# Mutating a nanobody against a Maribacter DUF4251 protein

An aspartate on a loop marked the site studied here, alongside a helix and a strand bearing lysines and a tyrosine. The target was a DUF4251 domain-containing protein from Maribacter sp., possibly a single domain of it, and the binder was a 120-residue nanobody. All structures were predicted, and every effect was computed from those models rather than measured.

Target sequence: MLFKKTLLVYLLMGFVTIGNAQSKAERKKEKAEKALAAYNEFKSLVDSGSYIFKADWVTTAKGRSINIQSGNYHLKVEDGKAEGSLPYFGVSQSAGYGQAAGIAFNADTRDYKVKYNDKKRRATINMNIDAKDEKLQIIMNASAGGSSISVSSSRRNSIRYNGMITKL

Starting nanobody: QVQLQESGGGLVQAGGSLRLSCAASGSSARLKRSGWYRQAPGKQRELLASINLDGDTNYADSVKDRFTISRDNAKNTVYLQINSLKPEDTAVYYCNSLIRTSENEAELYWGQGTQVTVSS

Folding the sequences together gives this model.
């Protein structure tokens, strides 16, 4: 009887101490689990091959950043095709500057490739697109928390966009 | 090196059926998402059906009642069962797949196509 009562007291004191340590460790564990769950959802989205990047900011080759959130600018990837509507700010290297102010396309992708970095919870997505008057290379650095697209063009200076990838 | 190869096309009478196969060759590649497409002469390539790793499927309305996409992950193969074929189904049929080629990499591959010809 005394041994059982002594054991119960140690268990109760152990619960209080464990409870405080578990409270701090539990908050850390919950943050890590949410981050991992968000990353796993993000990987599933990228693996589906069907997603939309919504552009919030554009950064020109000279480093100027412009808020473009209100313009509904995007890059949609679906079933091996890419459809995009992105504003362009910069110097065109070929004919068509001023006539085609934005970057627009709806075409099959070429050389579409994904590299995952599980440690950093990011993906790098590469694709080539033959648009009407230019060849585009798109490199996307994407994550659950934010994504960027670098667009290289055969006819204009490179440009970068920041935004988010979501479900279609 | 990974390649996709379609097979199972051919000549078939109207009302007939074919089973198209799309097999990944090469290393131990794993299919993530796959789609079946067709391209008739003078038309753009159209999506018919898609299937993801979990087995969820989508179909174009024009073929929803007649075509069935399925996958066999052990064989790295995607199938398209095409039933109740009509002359307007005559086309080259293509598959594509987003294929995991290494622990951290995936790449989109297209097959070379298989001809389906439906006679009346």
């Amino acid at each position: 009887m005394l041994f059982k009562k002594t054991l119960l007291v140690y268990l109760l004191m152990g619960f209080v101490t464990i409870g405080n340590a578990q409270s701090k460790a539990e908050r850390k564990k919950e943050k890590a689990e949410k981050a991992l769950a968000a990353y796993n959802e993000f990987k599933s989205l990228v693996d589906s091959g069907s997603y939309i990047f919504k552009a919030d900011w554009v950064t020109t080759a000279k480093g100027r950043s412009i808020n473009i959130q209100s313009g509904n600018y995007h890059l949609k990837v679906e079933d091996g095709k890419a459809e995009g509507s992105l504003p362009y700010f910069g110097v065109s290297q070929s004919a068509g500057y001023g006539q085609a102010a934005g970057i627009a396309f709806n075409a099959d992708t070429r050389d579409y490739k994904v590299k995952y970095n599980d440690k950093k919870r990011r993906a790098t997505i590469n694709m080539n697109i033959d648009a009407k008057d230019e060849k585009l290379q798109i490199i996307m650095n994407a994550s659950a928390g934010g994504s960027s697209i670098s667009v290289s063009s055969s006819r204009r200076n490179s440009i970068r966009y920041n935004g988010m990838i979501t479900k279609l | 090196q990974v390649q996709l190869q379609e097979s199972g096309g051919g000549l078939v009478q109207a009302g007939g059926s074919l089973r198209l196969s799309c097999a990944a060759s090469g290393s131990s590649a794993r299919l993530k998402r796959s789609g079946w497409y067709r391209q008739a002469p003078g038309k753009q390539r159209e999506l018919l059906a898609s299937i993801n790793l979990d087995g969820d499927t989508n179909y174009a309305d024009s073929v929803k009642d007649r075509f069935t996409i399925s996958r066999d992950n052990a064989k790295n193969t995607v199938y398209l069962q095409i039933n109740s074929l009509k002359p307007e189904d005559t086309a080259v049929y293509y598959c594509n797949s987003l294929i995991r080629t290494s622990e951290n990499e995936a790449e989109l591959y297209w097959g070379q196509g298989t001809q389906v010809t439906v006679s009346s």

Numbering runs sequentially along each chain, not by an antibody scheme. In the starting model, the nanobody's CDR1 and framework met target Asp47, Ser48 and Asp79, while CDR3 paired its backbone with target Tyr112, Val114 and Tyr116. Each trial mutated the best design so far.

## Trial 1: Glu105→Arg

Glu105 in CDR3 lay against target Lys113 and Lys115, forming a salt bridge with Lys113. Computed binding was essentially unaltered, and the mutation was not kept. The arginine lost the bridge and put a positive charge near Lys115, which suggested that this ion pair contributed little.

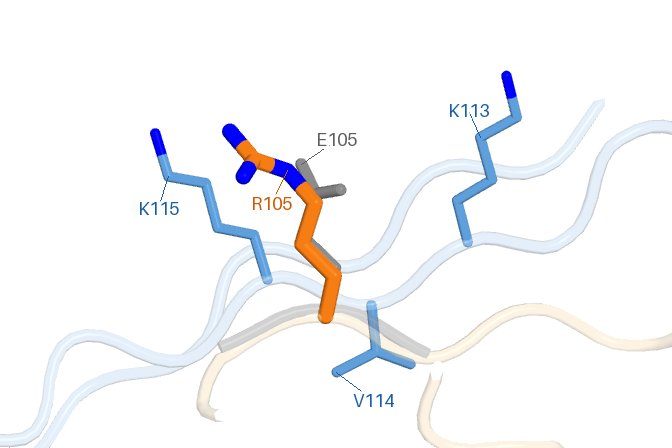
Glu105→Arg beside target Lys113, Val114 and Lys115, with the old side chain gray, the new one orange and target residues blue. Dashes in these pictures mark polar contacts in a single prediction; the text goes by what most predictions agree on, which may be fewer bonds.

## Trial 2: Ala106→Val

Ala106 in CDR3 shared a backbone hydrogen bond with target Val114. In the valine variant, predicted recognition improved, making it the best design so far. The bond persisted, while the nanobody's Leu98 lost contact with target Asp47. The contacts did not explain the gain, though valine's preference for an extended backbone may have steadied the strand pairing.

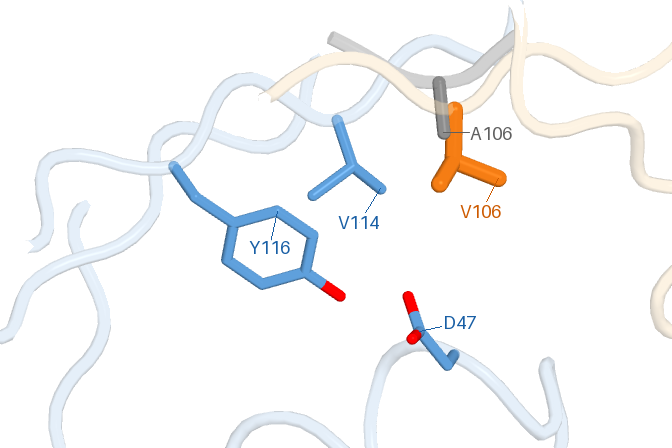
Ala106→Val with target Asp47, Val114 and Tyr116.

## Trial 3: Ser50→Tyr/Asn104→Trp

The nanobody's Ser50, in CDR2, grazed target Asp79. Asn104 in CDR3 rested on target Tyr116 and hydrogen-bonded to its backbone through both main chain and side chain. The pair was a predicted loss for binding and was discarded. Tyr50 found no stable contact, and Trp104 kept only the main-chain bond. The nanobody's Tyr37 and Arg100 also lost polar links to target Asp79 and Asp47, despite new contacts elsewhere. Either bulky ring could have been responsible.

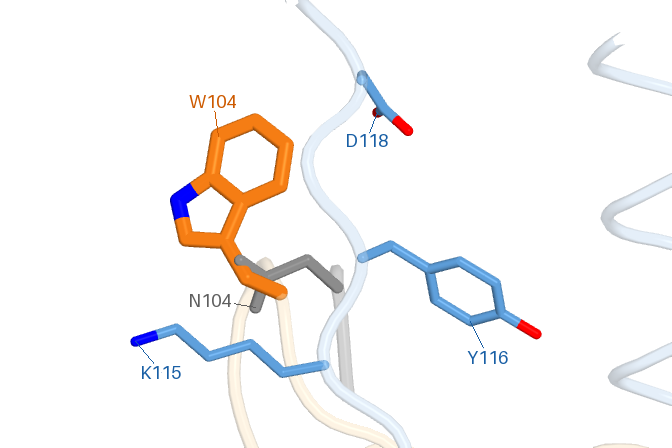
Asn104→Trp with target Lys115, Tyr116 and Asp118.

## Trial 4: Arg33→Gly

Arg33 in CDR1 formed a salt bridge with target Asp79. The computation gave much weaker binding, and arginine was retained. The variant could not be placed reliably on the target. Glycine removed the charge and loosened the backbone, so the bridge may have been an anchor for the whole interface.

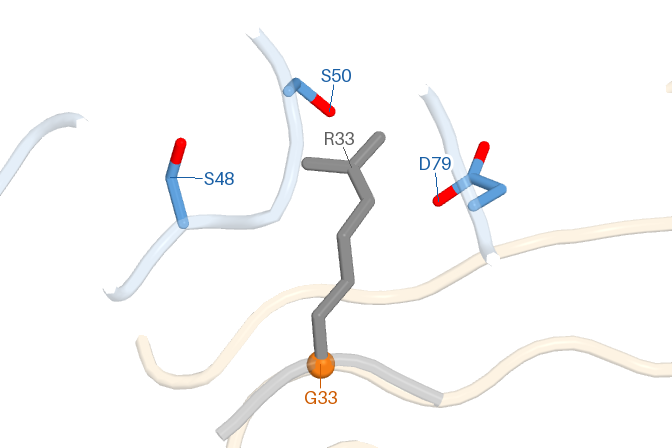
Arg33→Gly laid onto the earlier design's pose, with target Ser48, Ser50 and Asp79.

## Trial 5: Arg33→Lys/Glu105→Asp

Arg33 paired with target Asp79, while Glu105 bridged to target Lys113 and touched Lys115. Predicted recognition was about equal to that of the best design so far, which stayed in place. Lys33 kept the Asp79 bridge, leaned on target Ser48 and hydrogen-bonded to target Ser50. Asp105 bridged to Lys115 instead. Set against the glycine result, this suggested that position 33 needed a positive charge more than arginine itself.

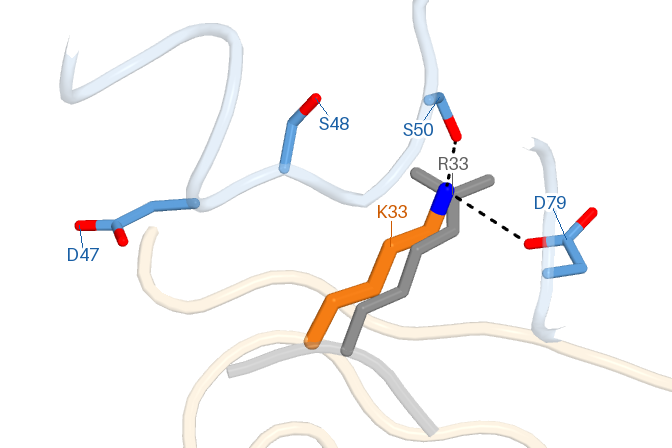
Arg33→Lys with target Asp47, Ser48, Ser50 and Asp79.

## Trial 6: Arg33→Tyr/Leu98→Met/Asn104→Gly/Leu108→Pro

Arg33 bridged to target Asp79, and in CDR3 Leu98 touched target Tyr112 and Asn104 held target Tyr116. Leu108 sat against target Gly80 and Tyr112, sharing a backbone bond with the latter. The set was a large predicted loss and was dropped. No dependable pose emerged. Tyrosine removed the charge at 33, and proline lacks the amide hydrogen used in strand pairing. Both were plausible causes, but neither was isolated.

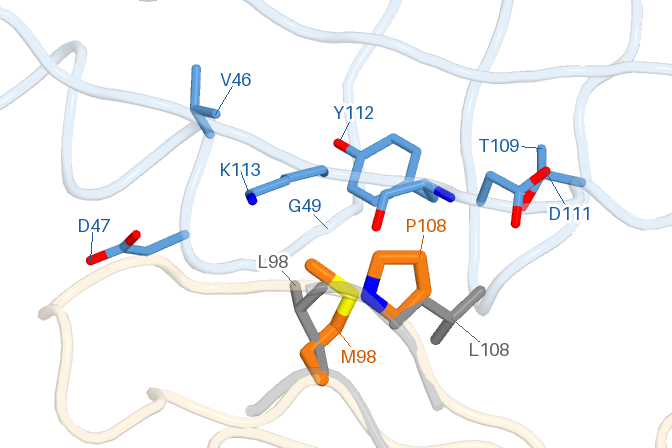
Leu108→Pro and Leu98→Met laid onto the earlier design's pose, with nearby target residues including Asp47, Tyr112 and Lys113.

## Trial 7: Val106→Tyr

Val106 made the backbone bond to target Val114. Computed binding was far weaker with tyrosine, so valine stayed. The model settled on no trustworthy arrangement. Since alanine and valine both fitted, the ring was probably too large to let the two backbones meet.

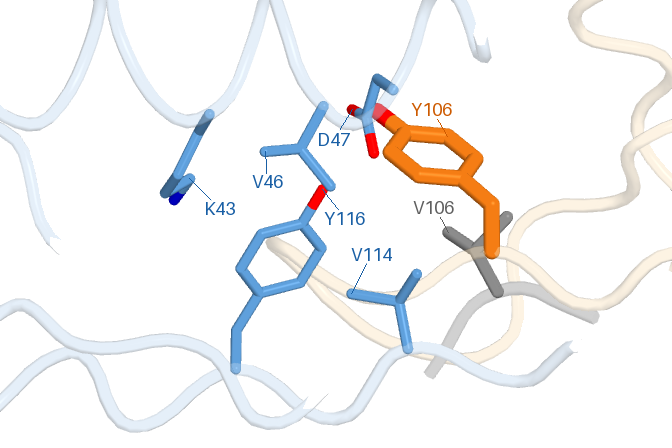
Val106→Tyr laid onto the earlier design's pose, with target Lys43, Val46, Asp47, Val114 and Tyr116.

## Trial 8: Asn96→Asp/Leu98→Asn

Asn96 in CDR3 brushed target Asp79 and Gly80, and Leu98 lay against target Tyr112. Modelled recognition was poorer in this variant, which was set aside. Asp96 remained marginal, Asn98 traded the Tyr112 contact for a hydrogen bond to the backbone of target Asp47, and the nanobody's Arg33 lost its salt bridge. Lost hydrophobic contact, an added acid near Asp79, or both could account for the decline.

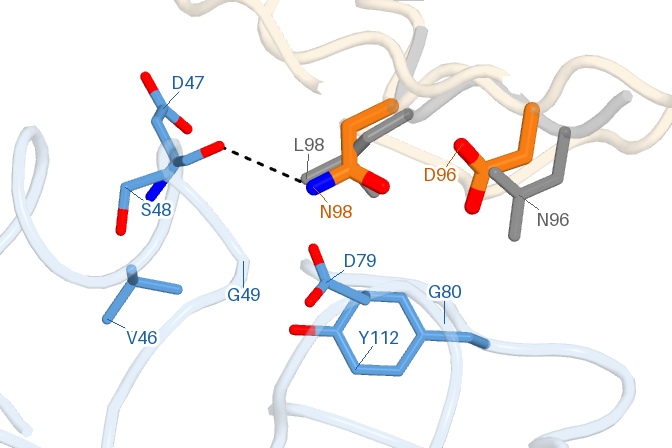
Leu98→Asn and Asn96→Asp with nearby target residues including Asp47, Asp79, Gly80 and Tyr112.

## Trial 9: Glu107→Met

Glu107 in CDR3 lay along target Lys113 and formed a salt bridge with it. The mutation was roughly binding-neutral in the prediction and was not adopted. Methionine kept the contact without the charge, hinting that the ion pair was dispensable.

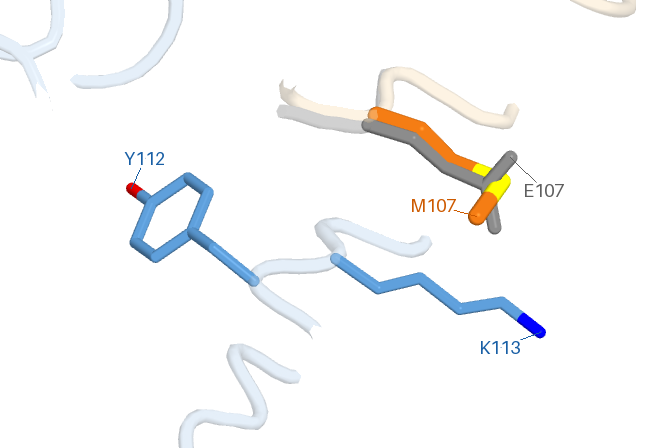
Glu107→Met with target Tyr112 and Lys113.

## Trial 10: Ser50→Ala

The nanobody's Ser50 made only glancing contact with target Asp79. Computed binding hardly moved, and serine stayed. Alanine touched Asp79 just as lightly, so the hydroxyl appeared to add little.

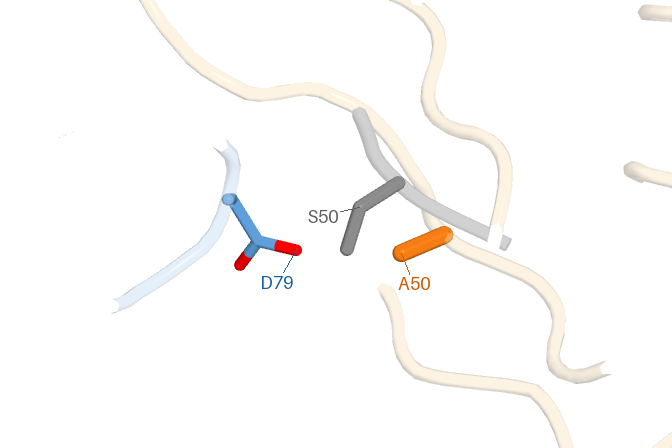
The nanobody's Ser50→Ala beside target Asp79.

## Trial 11: Arg100→Lys/Glu107→Arg

In CDR3, Arg100 bridged to target Asp47 and Glu107 to target Lys113. Predicted recognition improved, and both mutations were carried forward. Lys100 had no lasting contact, and Arg107 lay against Lys113 despite their like charges. The nanobody's Tyr37 lost its hydrogen bond to target Asp79, and Glu105 lost its bridge to Lys113. These contacts offered no explanation for the gain.

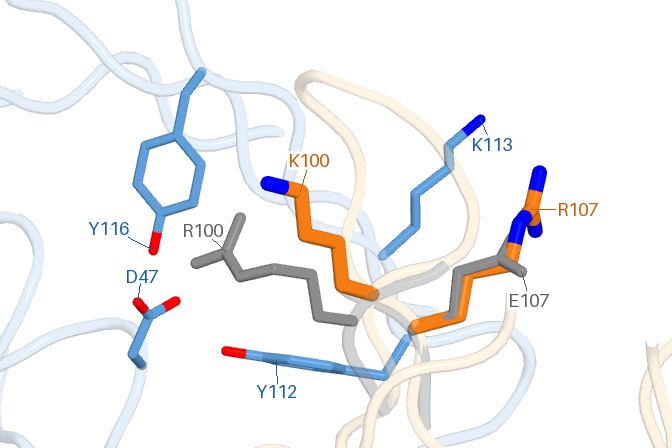
Glu107→Arg and Arg100→Lys with target Asp47, Tyr112, Lys113 and Tyr116.

## Trial 12: Glu105→Trp/Arg107→Tyr

Glu105 touched target Lys113 and Lys115, and Arg107 rested on Lys113. The pair was about neutral for predicted binding and was not kept. Trp105 spread over target Lys113, Val114 and Lys115, and Tyr107 stayed on Lys113. Contact with target Tyr116 shifted from the side chain of Asn104 to Val106. Neighbouring side chains on a strand point opposite ways, which may explain why rings fitted at 105 and 107 but not at 106.

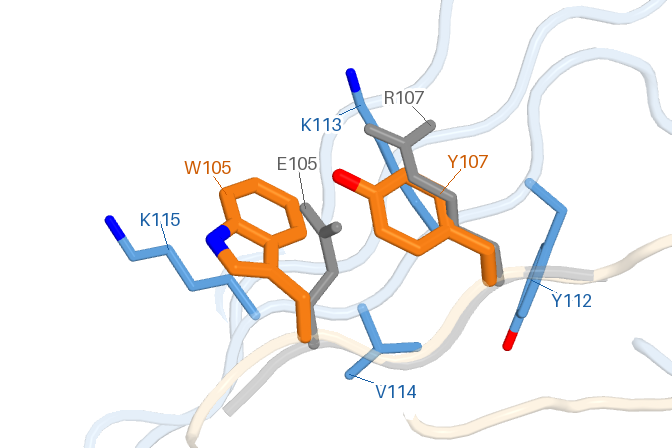
Glu105→Trp and Arg107→Tyr with target Tyr112, Lys113, Val114 and Lys115.

## Trial 13: Lys32→Tyr/Asn104→Arg/Glu105→Gly/Val106→Leu

Lys32 in CDR1 touched and bridged to target Asp47, while Asn104, Glu105 and Val106 ran along the target strand from Tyr116 to Lys113. Computed binding was much weaker, and the variant was discarded. It had no reliable placement. Leucine may have crowded position 106, or glycine may have loosened the strand, but the effects could not be separated.

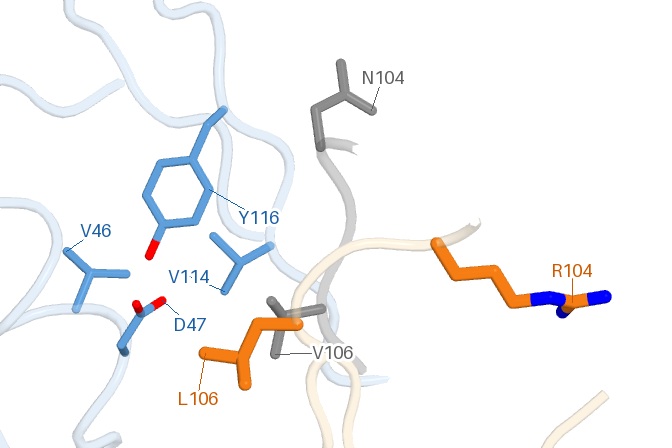
Val106→Leu and Asn104→Arg laid onto the earlier design's pose, with target Val46, Asp47, Val114 and Tyr116.

## Trial 14: Lys32→Leu/Arg33→Lys/Asn58→Asp/Asn104→Thr

Lys32 bridged to target Asp47, and Arg33 engaged target Ser48 and Asp79. Asn58 in CDR2 had no consistent contact, and Asn104 held target Tyr116. Modelled recognition improved, and this became the best design so far.

Leu32 rested on Asp47, Lys33 kept the Asp79 bridge, and Asp58 stayed out of contact. Thr104 preserved the main-chain bond and packing with Tyr116. The nanobody's Lys100 now bridged to Asp47, Glu105 regained its bridge to target Lys113, and Tyr37 exchanged packing on Asp79 for a hydrogen bond to its backbone. Threonine's strand preference may have helped, but no single mutation could be credited.

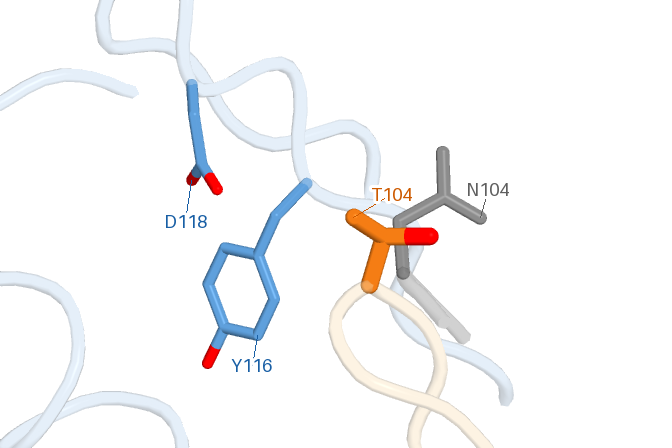
Asn104→Thr with target Tyr116 and Asp118.

## Trial 15: Arg107→Lys

Arg107 lay against target Lys113, with the two positive charges close together. The swap was about binding-neutral in the model, so arginine remained. Lysine kept the packing without the close approach of charges, suggesting that any repulsion had cost little.

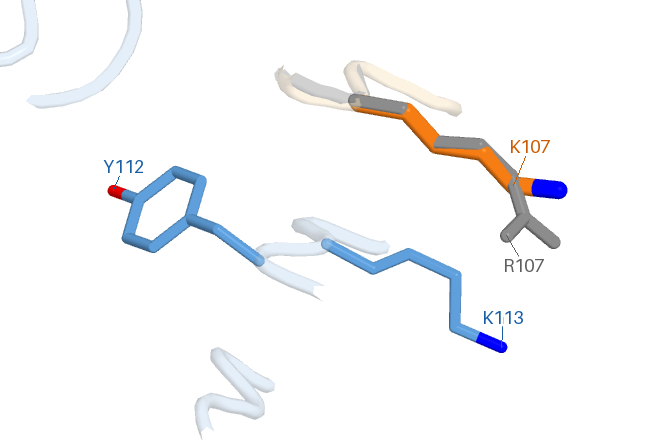
Arg107→Lys with target Tyr112 and Lys113.

## Trial 16: Ser28→Asn/Lys100→Arg/Glu103→Ser/Arg107→Glu

Ser28 in CDR1 and Glu103 in CDR3 had no regular target contact. Lys100 bridged to target Asp47, and Arg107 touched target Lys113. Computed binding was much the same, and the set was not adopted. Asn28 and Ser103 stayed clear, Arg100 kept the bridge, and Glu107 touched Lys113 without forming one. Val106 lost its packing on target Val114. Undoing trial 11 at no evident cost suggested that its benefit depended on the surrounding sequence.

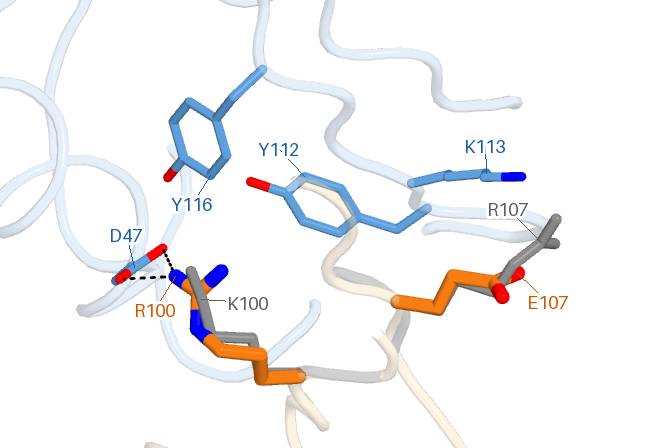
Arg107→Glu and Lys100→Arg with target Asp47, Tyr112, Lys113 and Tyr116.

## The final design

The best design overall came from trial 14 and carried Lys32→Leu/Arg33→Lys/Asn58→Asp/Arg100→Lys/Asn104→Thr/Ala106→Val/Glu107→Arg. It was predicted to bind far better than the start, with a confidently modelled interface that also included a salt bridge from framework Arg45 to target Asp108.

Final nanobody: QVQLQESGGGLVQAGGSLRLSCAASGSSARLLKSGWYRQAPGKQRELLASINLDGDTDYADSVKDRFTISRDNAKNTVYLQINSLKPEDTAVYYCNSLIKTSETEVRLYWGQGTQVTVSS

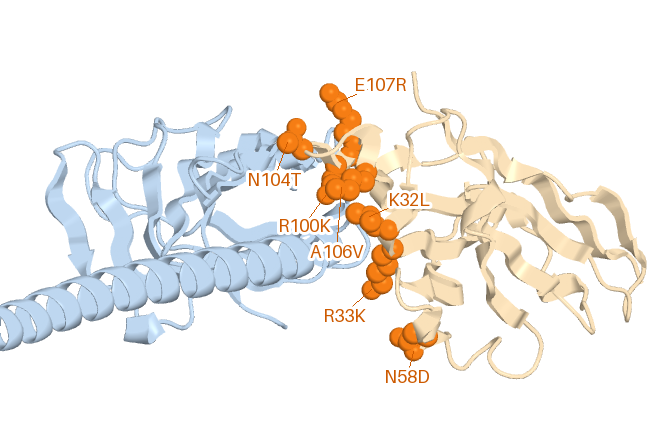
The final complex, with the target pale blue, the nanobody pale orange and side chains that differ from the start as orange spheres.

## What this target wants from a binder

The predictions favored a CDR3 whose backbone at 104, 106 and 108 paired with target Tyr116, Val114 and Tyr112. Valine was preferred to alanine at 106, threonine or asparagine suited 104, and leucines at 98 and 108 covered Tyr112. They also favored lysine or arginine at binder position 33, facing target Asp79, with framework Tyr37 and Leu47 alongside. Target Asp47 was met by a basic residue at 100 and by leucine or lysine at 32.

Binder positions 105 and 107 accepted acidic, basic and aromatic side chains, so matching charges to the target's lysines offered little predicted benefit. The clearest things to avoid were glycine at 33 and a ring as large as tyrosine at 106. Proline at 108, bulky rings at 50 or 104, an acid at 96 and a polar residue at 98 were also suspect, though each was tested only in combination.